The target is a DUF3489 domain-containing protein from Nitrobacteraceae.

Target sequence: MPTSNRKPPRKTGRKSTPAAKRPTKSAGKVLPPVAPKKPVMLKTPNVAVSKQDKVLDMLRAPSGTTIAAIMKATDWQQHSVRGFFAGTVRKKLKLNLTSVKTDGQRVYRIAKPSTAK

Starting binder sequence: SDKEFLEFIDRFLNNDTTDDDFYIVIEIIVRTIDELVEKGLITRREYQQLIRRYDRVLDVLEDNPDEDSERIIRYMMKELFRIMKRIYDRRAN

This is the structural model for those sequences.
Amino acid sequence: MPTSNRKPPRKTGRKSTPAAKRPTKSAGKVLPPVAPKKPVMLKTPNVAVSKQDKVLDMLRAPSGTTIAAIMKATDWQQHSVRGFFAGTVRKKLKLNLTSVKTDGQRVYRIAKPSTAK
Amino acid sequence: SDKEFLEFIDRFLNNDTTDDDFYIVIEIIVRTIDELVEKGLITRREYQQLIRRYDRVLDVLEDNPDEDSERIIRYMMKELFRIMKRIYDRRAN
Repeated sequence: MPTSNRKPPRKTGRKSTPAAKRPTKSAGKVLPPVAPKKPVMLKTPNVAVSKQDKVLDMLRAPSGTTIAAIMKATDWQQHSVRGFFAGTVRKKLKLNLTSVKTDGQRVYRIAKPSTAK
Repeated sequence: SDKEFLEFIDRFLNNDTTDDDFYIVIEIIVRTIDELVEKGLITRREYQQLIRRYDRVLDVLEDNPDEDSERIIRYMMKELFRIMKRIYDRRAN
């Protein structure tokens, strides 16, 4: 899911509880004076793909990805990548993140849900 | 800010947080580690030791998806938060 522009970001010292609105979606303006050459049809502006969406795309690739590749693509530290795997991918999004060691590297991939429960 | 995440750590250590958003706890752990690094509050050796414990928490979480593991994982997360808060308090003051 792409991360939209965060108009007034909830990251301005708001509570960490989910009651605060997170800008997980947005049709917000990125640079309105730069883009008026085309009127924006309803809610179709392409927002920039967030780093989280980029990581999810890398994890969904048939060959999967590595922590090192994700770190390079996002400028995240390793602990941030592992935290994203455990917190967002597995717990928040409930995706089936698997891994296998290949050629001395651990390759991660989002797999189809196994047995439904 | 420093004040907000220290307040959350104190609430978590005192069992004042809810169980509803386990992923939020992980996000805060990541932000706390980033804060210690950005502020220069942690040495390289301390960082490596902290990351080893953090990785162990995540390994247990991945390997033990059942409900009994949640108590163990919460305990390990509390220990991790206590270590991070001690580093922060000692060096931030």

Every structure and outcome here is a computer prediction, and none comes from a laboratory measurement.

## Mutant 1

What do Tyr23→Asp and Val30→Arg, both in the binder's second helix, do to the starting design?

Prediction: They are expected to hurt badly, and no reliable complex emerges. Tyr23 originally rests against the target's Gly87 and Lys92, and Val30 against its Ser80. Putting charges in place of these packing side chains may spoil the fit, though either change could be responsible.

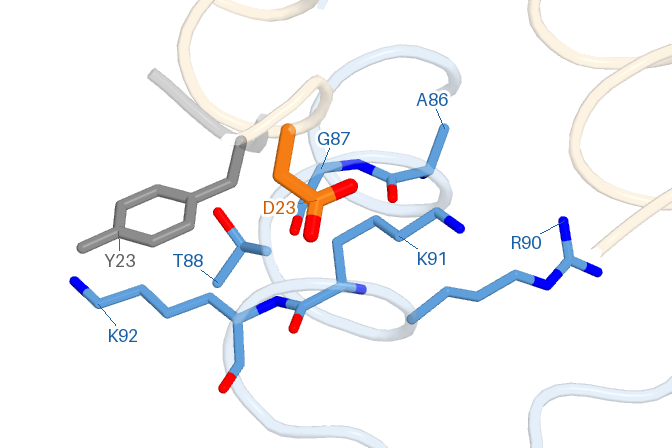
Tyr23→Asp overlaid on the earlier pose near target Gly87, Lys91 and Lys92, with the old side chain gray, the new one orange and target residues blue. These views use one predicted model apiece and draw its polar contacts as dashes; the text goes by what most predictions agree on, which may be fewer bonds.

## Mutant 2

How does the binder fare with Asp21→Asn in helix 2 and Asp55→Pro in helix 3?

Prediction: It is far inferior by the score, with no dependable pose. Asp21 has no steady target contact to lose, whereas Asp55 forms a salt bridge with the target's Arg82. Proline cannot make that bridge and tends to disrupt helices, making it the likelier culprit.

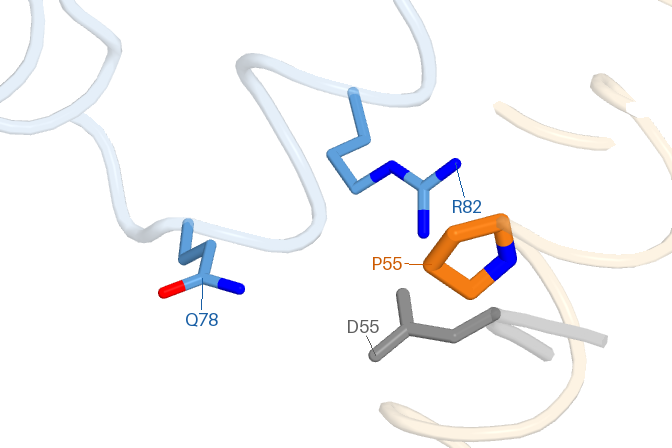
Asp55→Pro overlaid on the earlier pose, beside target Gln78 and Arg82.

## Mutant 3

What happens when helix 2 takes Ile24→Leu, Arg31→Leu and Asp34→Thr?

Prediction: The trio is predicted to diminish binding, and the binder's placement becomes uncertain. Of the original residues, only Asp34 steadily engages the target, through a hydrogen bond to His79. Threonine may be a poorer partner there, but its effect is not isolated.

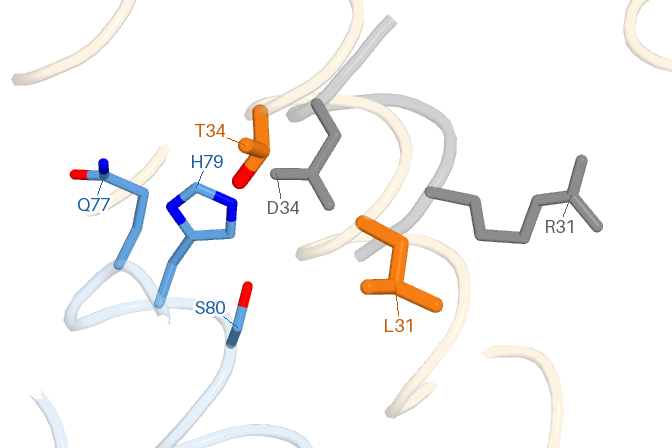
Asp34→Thr and Arg31→Leu overlaid on the earlier pose, near target Gln77, His79 and Ser80.

## Mutant 4

What about Glu4→Leu in helix 1, with Tyr47→Met and Asp59→Ser in helix 3?

Prediction: This set is expected to hurt, leaving no trustworthy pose. Glu4 has no steady target contact and Tyr47 only grazes the target's His79. Asp59, however, pairs with the target's Arg82, so the loss of its charge is a plausible cause.

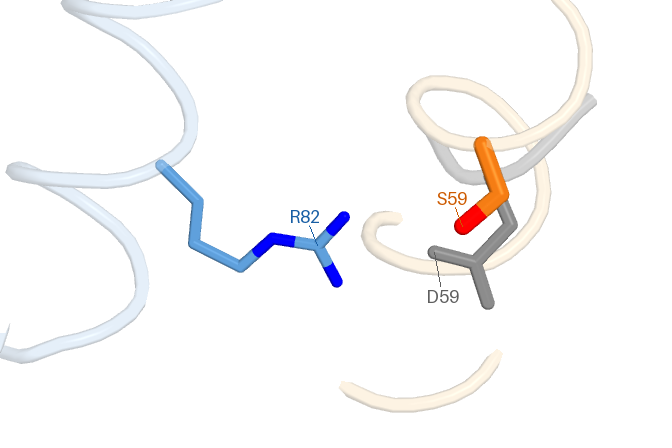
Asp59→Ser overlaid on the earlier pose, next to target Arg82.

## Mutant 5

Does Leu58→Val, in helix 3, make a difference?

Prediction: Yes, it is predicted to diminish binding. Both side chains lie against the target's Arg82, but the binder shifts. Valine is shorter and less suited to helices, so it probably fills this spot less well.

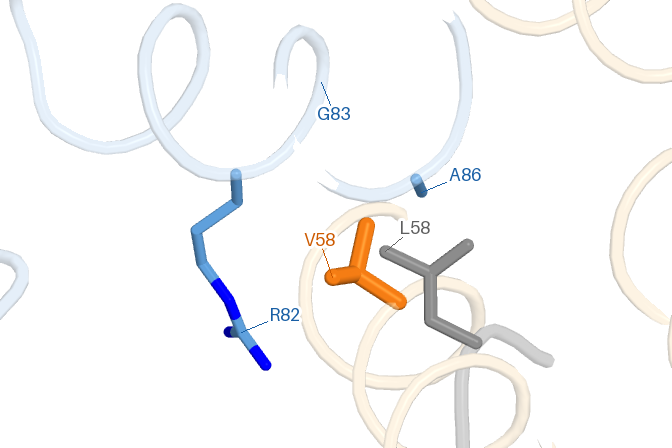
Leu58→Val with target Arg82, Gly83 and Ala86.

## Mutant 6

What follows from reversing a charge in helix 3 with Glu62→Lys?

Prediction: The mutant is inferior by the score. Glu62 forms a salt bridge with the target's Arg82 and leans on its Arg90. Lysine gives up both and lands near the target's Arg106, where like charges probably repel. The binder moves, gaining hydrogen bonds from Glu27 to the target's Thr88 but losing those from Tyr54 to the target backbone.

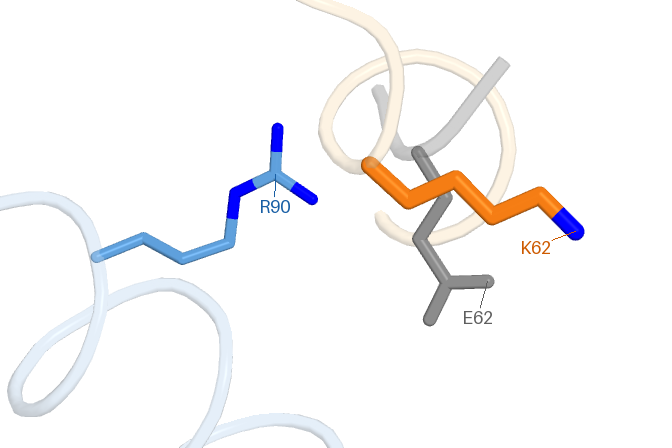
Glu62→Lys near target Arg90, with the old binder overlaid on the new pose.

## Mutant 7

How does Ile33→Gln play out in helix 2?

Prediction: It is expected to hurt, and no convincing complex forms. Ile33 sits against the ring of the target's His79. Polar, flexible glutamine likely makes a poorer packing surface.

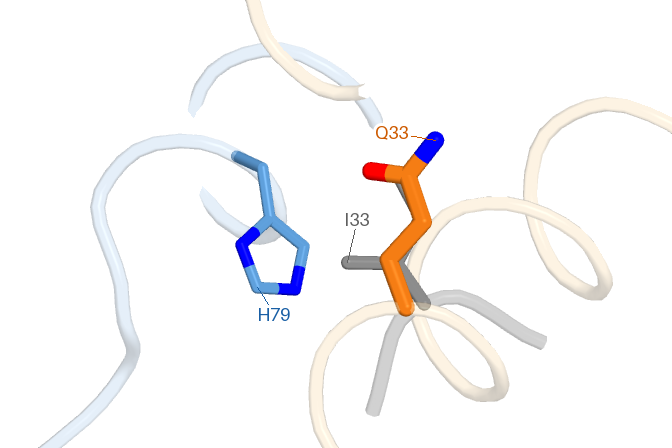
Ile33→Gln overlaid on the earlier pose, beside target His79.

## Mutant 8

What does an aromatic ring do in helix 3, through Asp55→Tyr?

Prediction: The ring is predicted to diminish binding. It abandons the salt bridge to the target's Arg82, instead packing on its Gln78 and His79 and hydrogen bonding to the His79 backbone. As the binder shifts, Ile33 loses His79 and Tyr54 loses its bond to the target's Gly83. The new contacts apparently do not repay those losses.

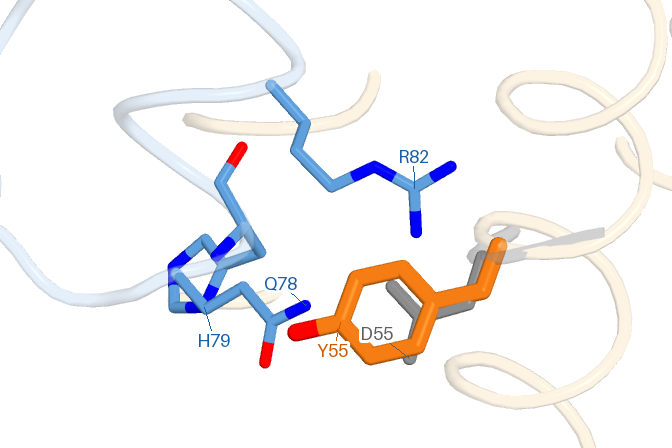
Asp55→Tyr near target Gln78, His79 and Arg82, with the old binder overlaid on the new pose.

## Mutant 9

What comes of combining Tyr23→Arg, Asp34→Gln and Asp55→Ile?

Prediction: The result is far inferior by the score, without a credible pose. The original residues all engage the target: Tyr23 at Gly87 and Lys92, Asp34 at His79, and Asp55 at Arg82. The changes also make the binder more positive against a basic surface, which may add to the damage.

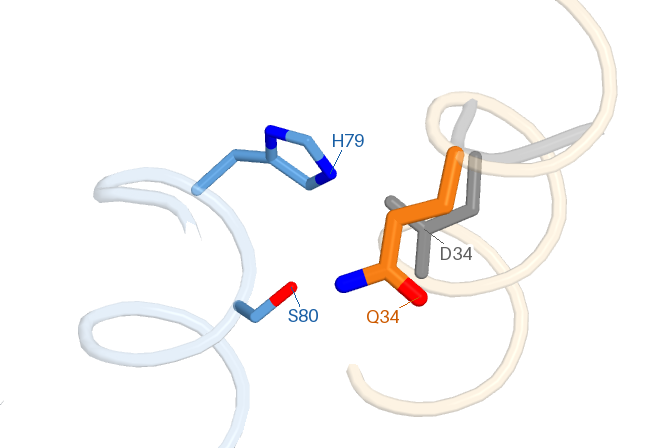
Asp34→Gln overlaid on the earlier pose, near target His79 and Ser80.

## Mutant 10

Does Asp21→Ser, in helix 2, matter?

Prediction: It does, and is predicted to boost binding. Neither residue steadily touches the target, and although the pose shifts, the contacts offer no explanation. This mutant becomes the current lead.

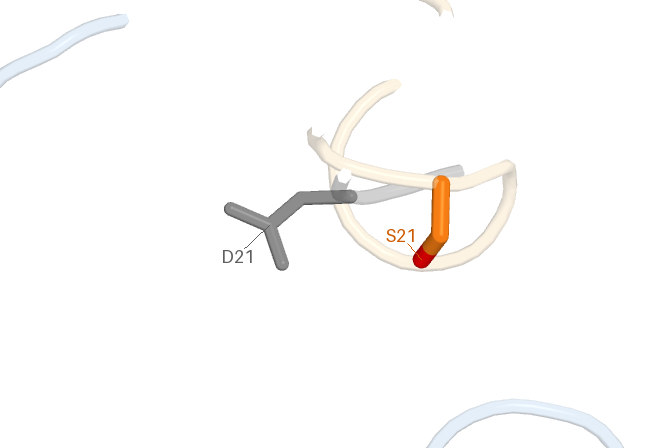
Asp21→Ser with the old binder overlaid on the new pose and no target residue close enough to draw.

## Mutant 11

How does the current lead respond to Ile28→Gln in helix 2 and Tyr54→Phe in helix 3?

Prediction: The pair is expected to hurt. Position 28 makes no steady target contact either way. Tyr54 packs on the target's His79 and hydrogen bonds to the backbone of His79 and Gly83. Phenylalanine packs against both in a shifted pose but lacks the hydroxyl for those bonds, which may explain the decline.

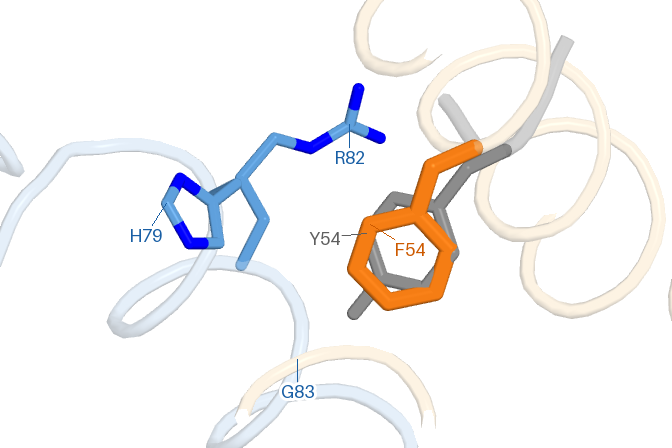
Tyr54→Phe with target His79, Arg82 and Gly83.

## Mutant 12

What about Phe8→Thr in helix 1, together with Asp16→Glu in a loop?

Prediction: They are predicted to diminish binding sharply. Neither position steadily contacts the target, yet the binder moves and Ile33 leaves the target's His79. Removing a large hydrophobic ring may unsettle the binder's own fold.

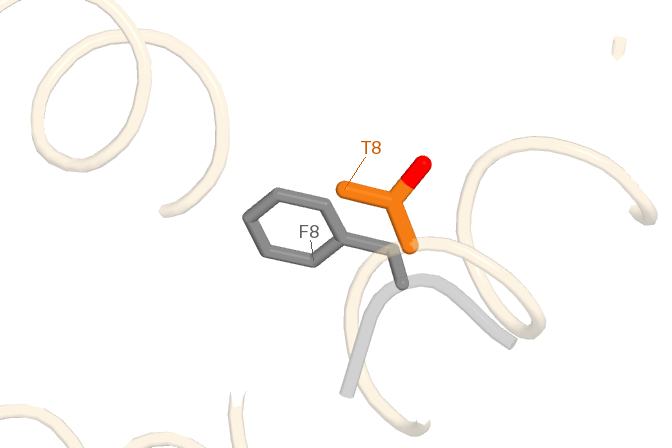
Phe8→Thr with the old binder overlaid on the new pose and no target residue close enough to draw.

## Mutant 13

How do Tyr23→Phe and Asp55→Asn work together?

Prediction: This mutant is far inferior to the current lead by the score. On the target, Phe23 keeps Gly87 but loses Lys92, while Asn55 merely brushes Arg82, where aspartate makes a salt bridge and a backbone hydrogen bond. The binder's Ile33 and Tyr47 also let go of the target's His79, suggesting a broadly poorer fit.

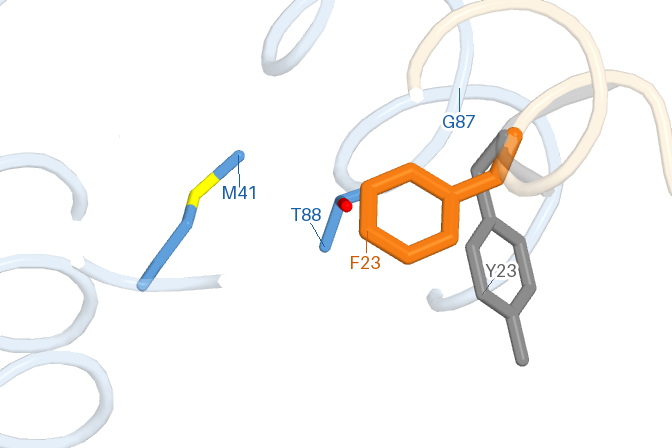
Tyr23→Phe near target Met41, Gly87 and Thr88, with the old binder overlaid on the new pose.

## Mutant 14

What happens with Ile28→Gln, Val30→Ala and Asp55→Asn?

Prediction: The combination is expected to help. Gln28 has no steady target contact, Ala30 only skims the target's His79 and Ser80, and Asn55 holds its Arg82 by a hydrogen bond instead of a salt bridge.

The binder settles differently. Phe22 and Tyr23 give up their earlier packing, while Asp20 gains a salt bridge to the target's Lys91 and Glu27 packs on its Gly83 and Phe84. The smaller alanine may make room for this, though no change can be credited alone. All three join the current lead.

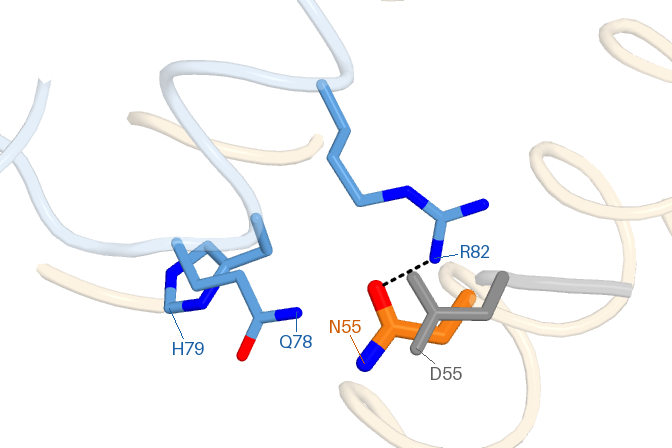
Asp55→Asn with target Gln78, His79 and Arg82.

## Mutant 15

What do two conservative changes, Asp16→Glu and Ile24→Leu, bring?

Prediction: The mutant is superior by the score, and both are carried forward. Neither position steadily touches the target, so contacts do not account for the gain. Glu16 is evidently tolerated here, which casts more suspicion on Phe8→Thr in mutant 12.

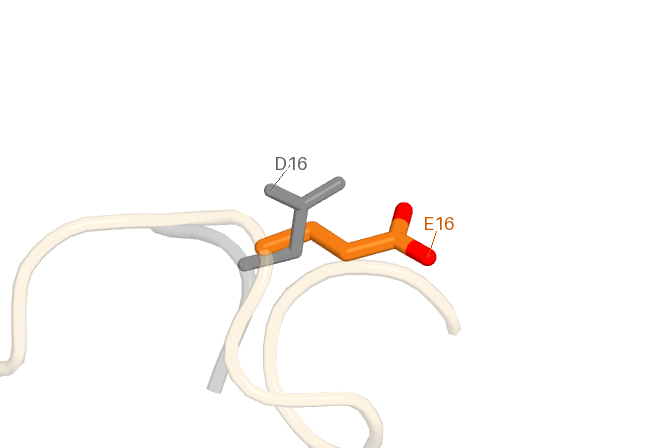
Asp16→Glu with the old binder overlaid on the new pose and no target residue close enough to draw.

## Mutant 16

What is the effect of Glu27→Gly in helix 2?

Prediction: It is expected to hurt severely. In the current lead, Glu27 packs on the target's Phe84 and hydrogen bonds to Thr88 and its backbone. Glycine loses all of this and may loosen the helix too. The pose shifts, and the binder's Leu58 parts from the target's Gly83.

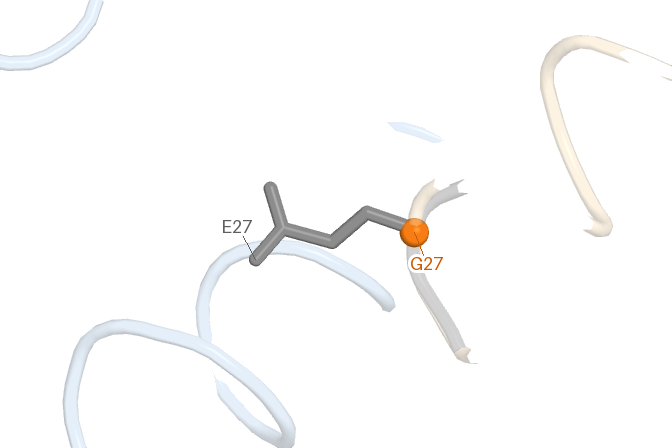
Glu27→Gly with the old binder overlaid on the new pose and no target residue close enough to draw.

## Mutant 17

Where do Phe8→Thr, Arg31→Leu and Tyr54→Phe take the current lead?

Prediction: A steep drop in binding is predicted. Phe54 still packs on the target's His79 and Leu31 reaches its Met41, but the binder shifts, separating Asp20 from the target's Lys91 and Leu58 from its Gly83. Thr8, still without steady target contact, again accompanies a large loss, possibly through the fold.

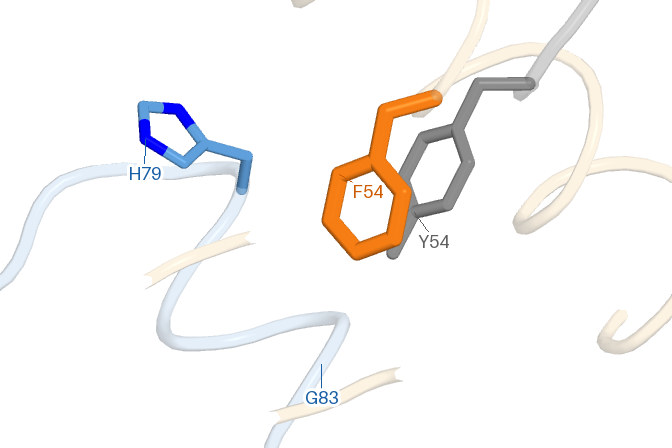
Tyr54→Phe with target His79 and Gly83.

## Mutant 18

How do Tyr23→Phe and Asp34→Thr fare in helix 2?

Prediction: They are expected to hurt greatly. Phe23 retains the target's Lys91 and adds its Ala86. Thr34 hydrogen bonds to the target's Gln77 and His79 but loses aspartate's packing on His79, and Leu58 comes off the target's Gly83. The contacts hardly explain so large a fall; the missing hydroxyl or negative charge may matter.

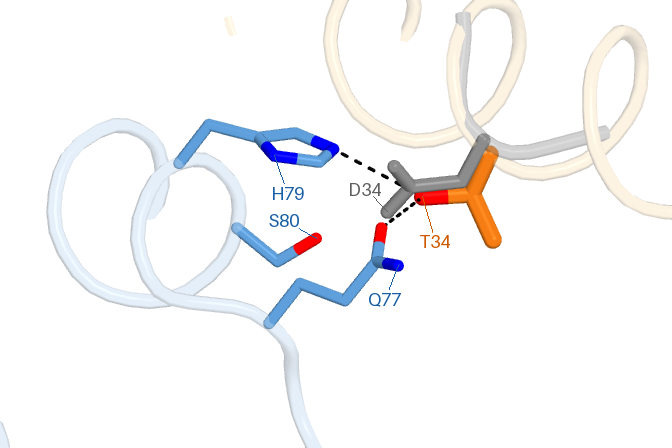
Asp34→Thr near target Gln77, His79 and Ser80, with the old binder overlaid on the new pose.

## Mutant 19

What does Arg31→Leu do by itself?

Prediction: The score is essentially unchanged, so the current lead stays. Arg31 has no steady target contact, and leucine only brushes the target's Lys37 and Ser80 in a shifted pose. The losses in mutants 3 and 17 therefore probably come from their other changes.

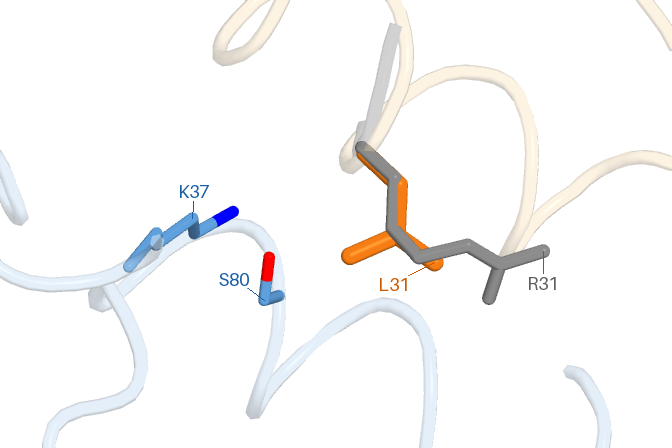
Arg31→Leu near target Lys37 and Ser80, with the old binder overlaid on the new pose.

## What the target wants

The best design is mutant 15, carrying Asp16→Glu, Asp21→Ser, Ile24→Leu, Ile28→Gln, Val30→Ala and Asp55→Asn. It is far superior to the start by the score, and its interface is modelled with confidence.

Final binder sequence: SDKEFLEFIDRFLNNETTDDSFYLVIEQIARTIDELVEKGLITRREYQQLIRRYNRVLDVLEDNPDEDSERIIRYMMKELFRIMKRIYDRRAN

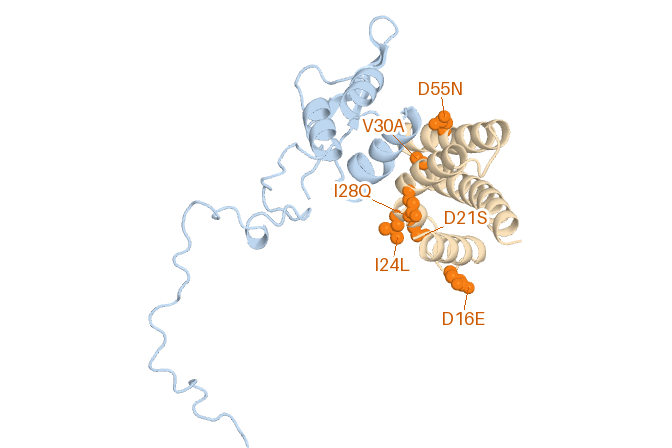
The final complex, with the target pale blue, the binder pale orange and side chains that differ from the start as orange spheres.

The predictions favor acidic side chains facing the target's basic ones: Asp59 and Glu62 at Arg82, and Asp20 at Lys91. Leucine at binder position 58 packs on the target's Arg82 and Gly83, while neutral Asn55 can serve Arg82 in the right setting. The target's His79 is best met by a hydrogen bond from Asp34 and packing from Ile51 and Tyr54. Glu27 supplies both packing and hydrogen bonds at the target's Phe84 and Thr88, and Tyr23 rests on its Lys91.

The predictions disfavor lysine at binder position 62, glycine at 27, valine at 58, glutamine at 33 and tyrosine at 55. Less certainly, because they were tested only in combinations, they argue against proline at 55, arginine at 30, and replacing Phe8, Tyr23, Asp34, Tyr54 or Asp59.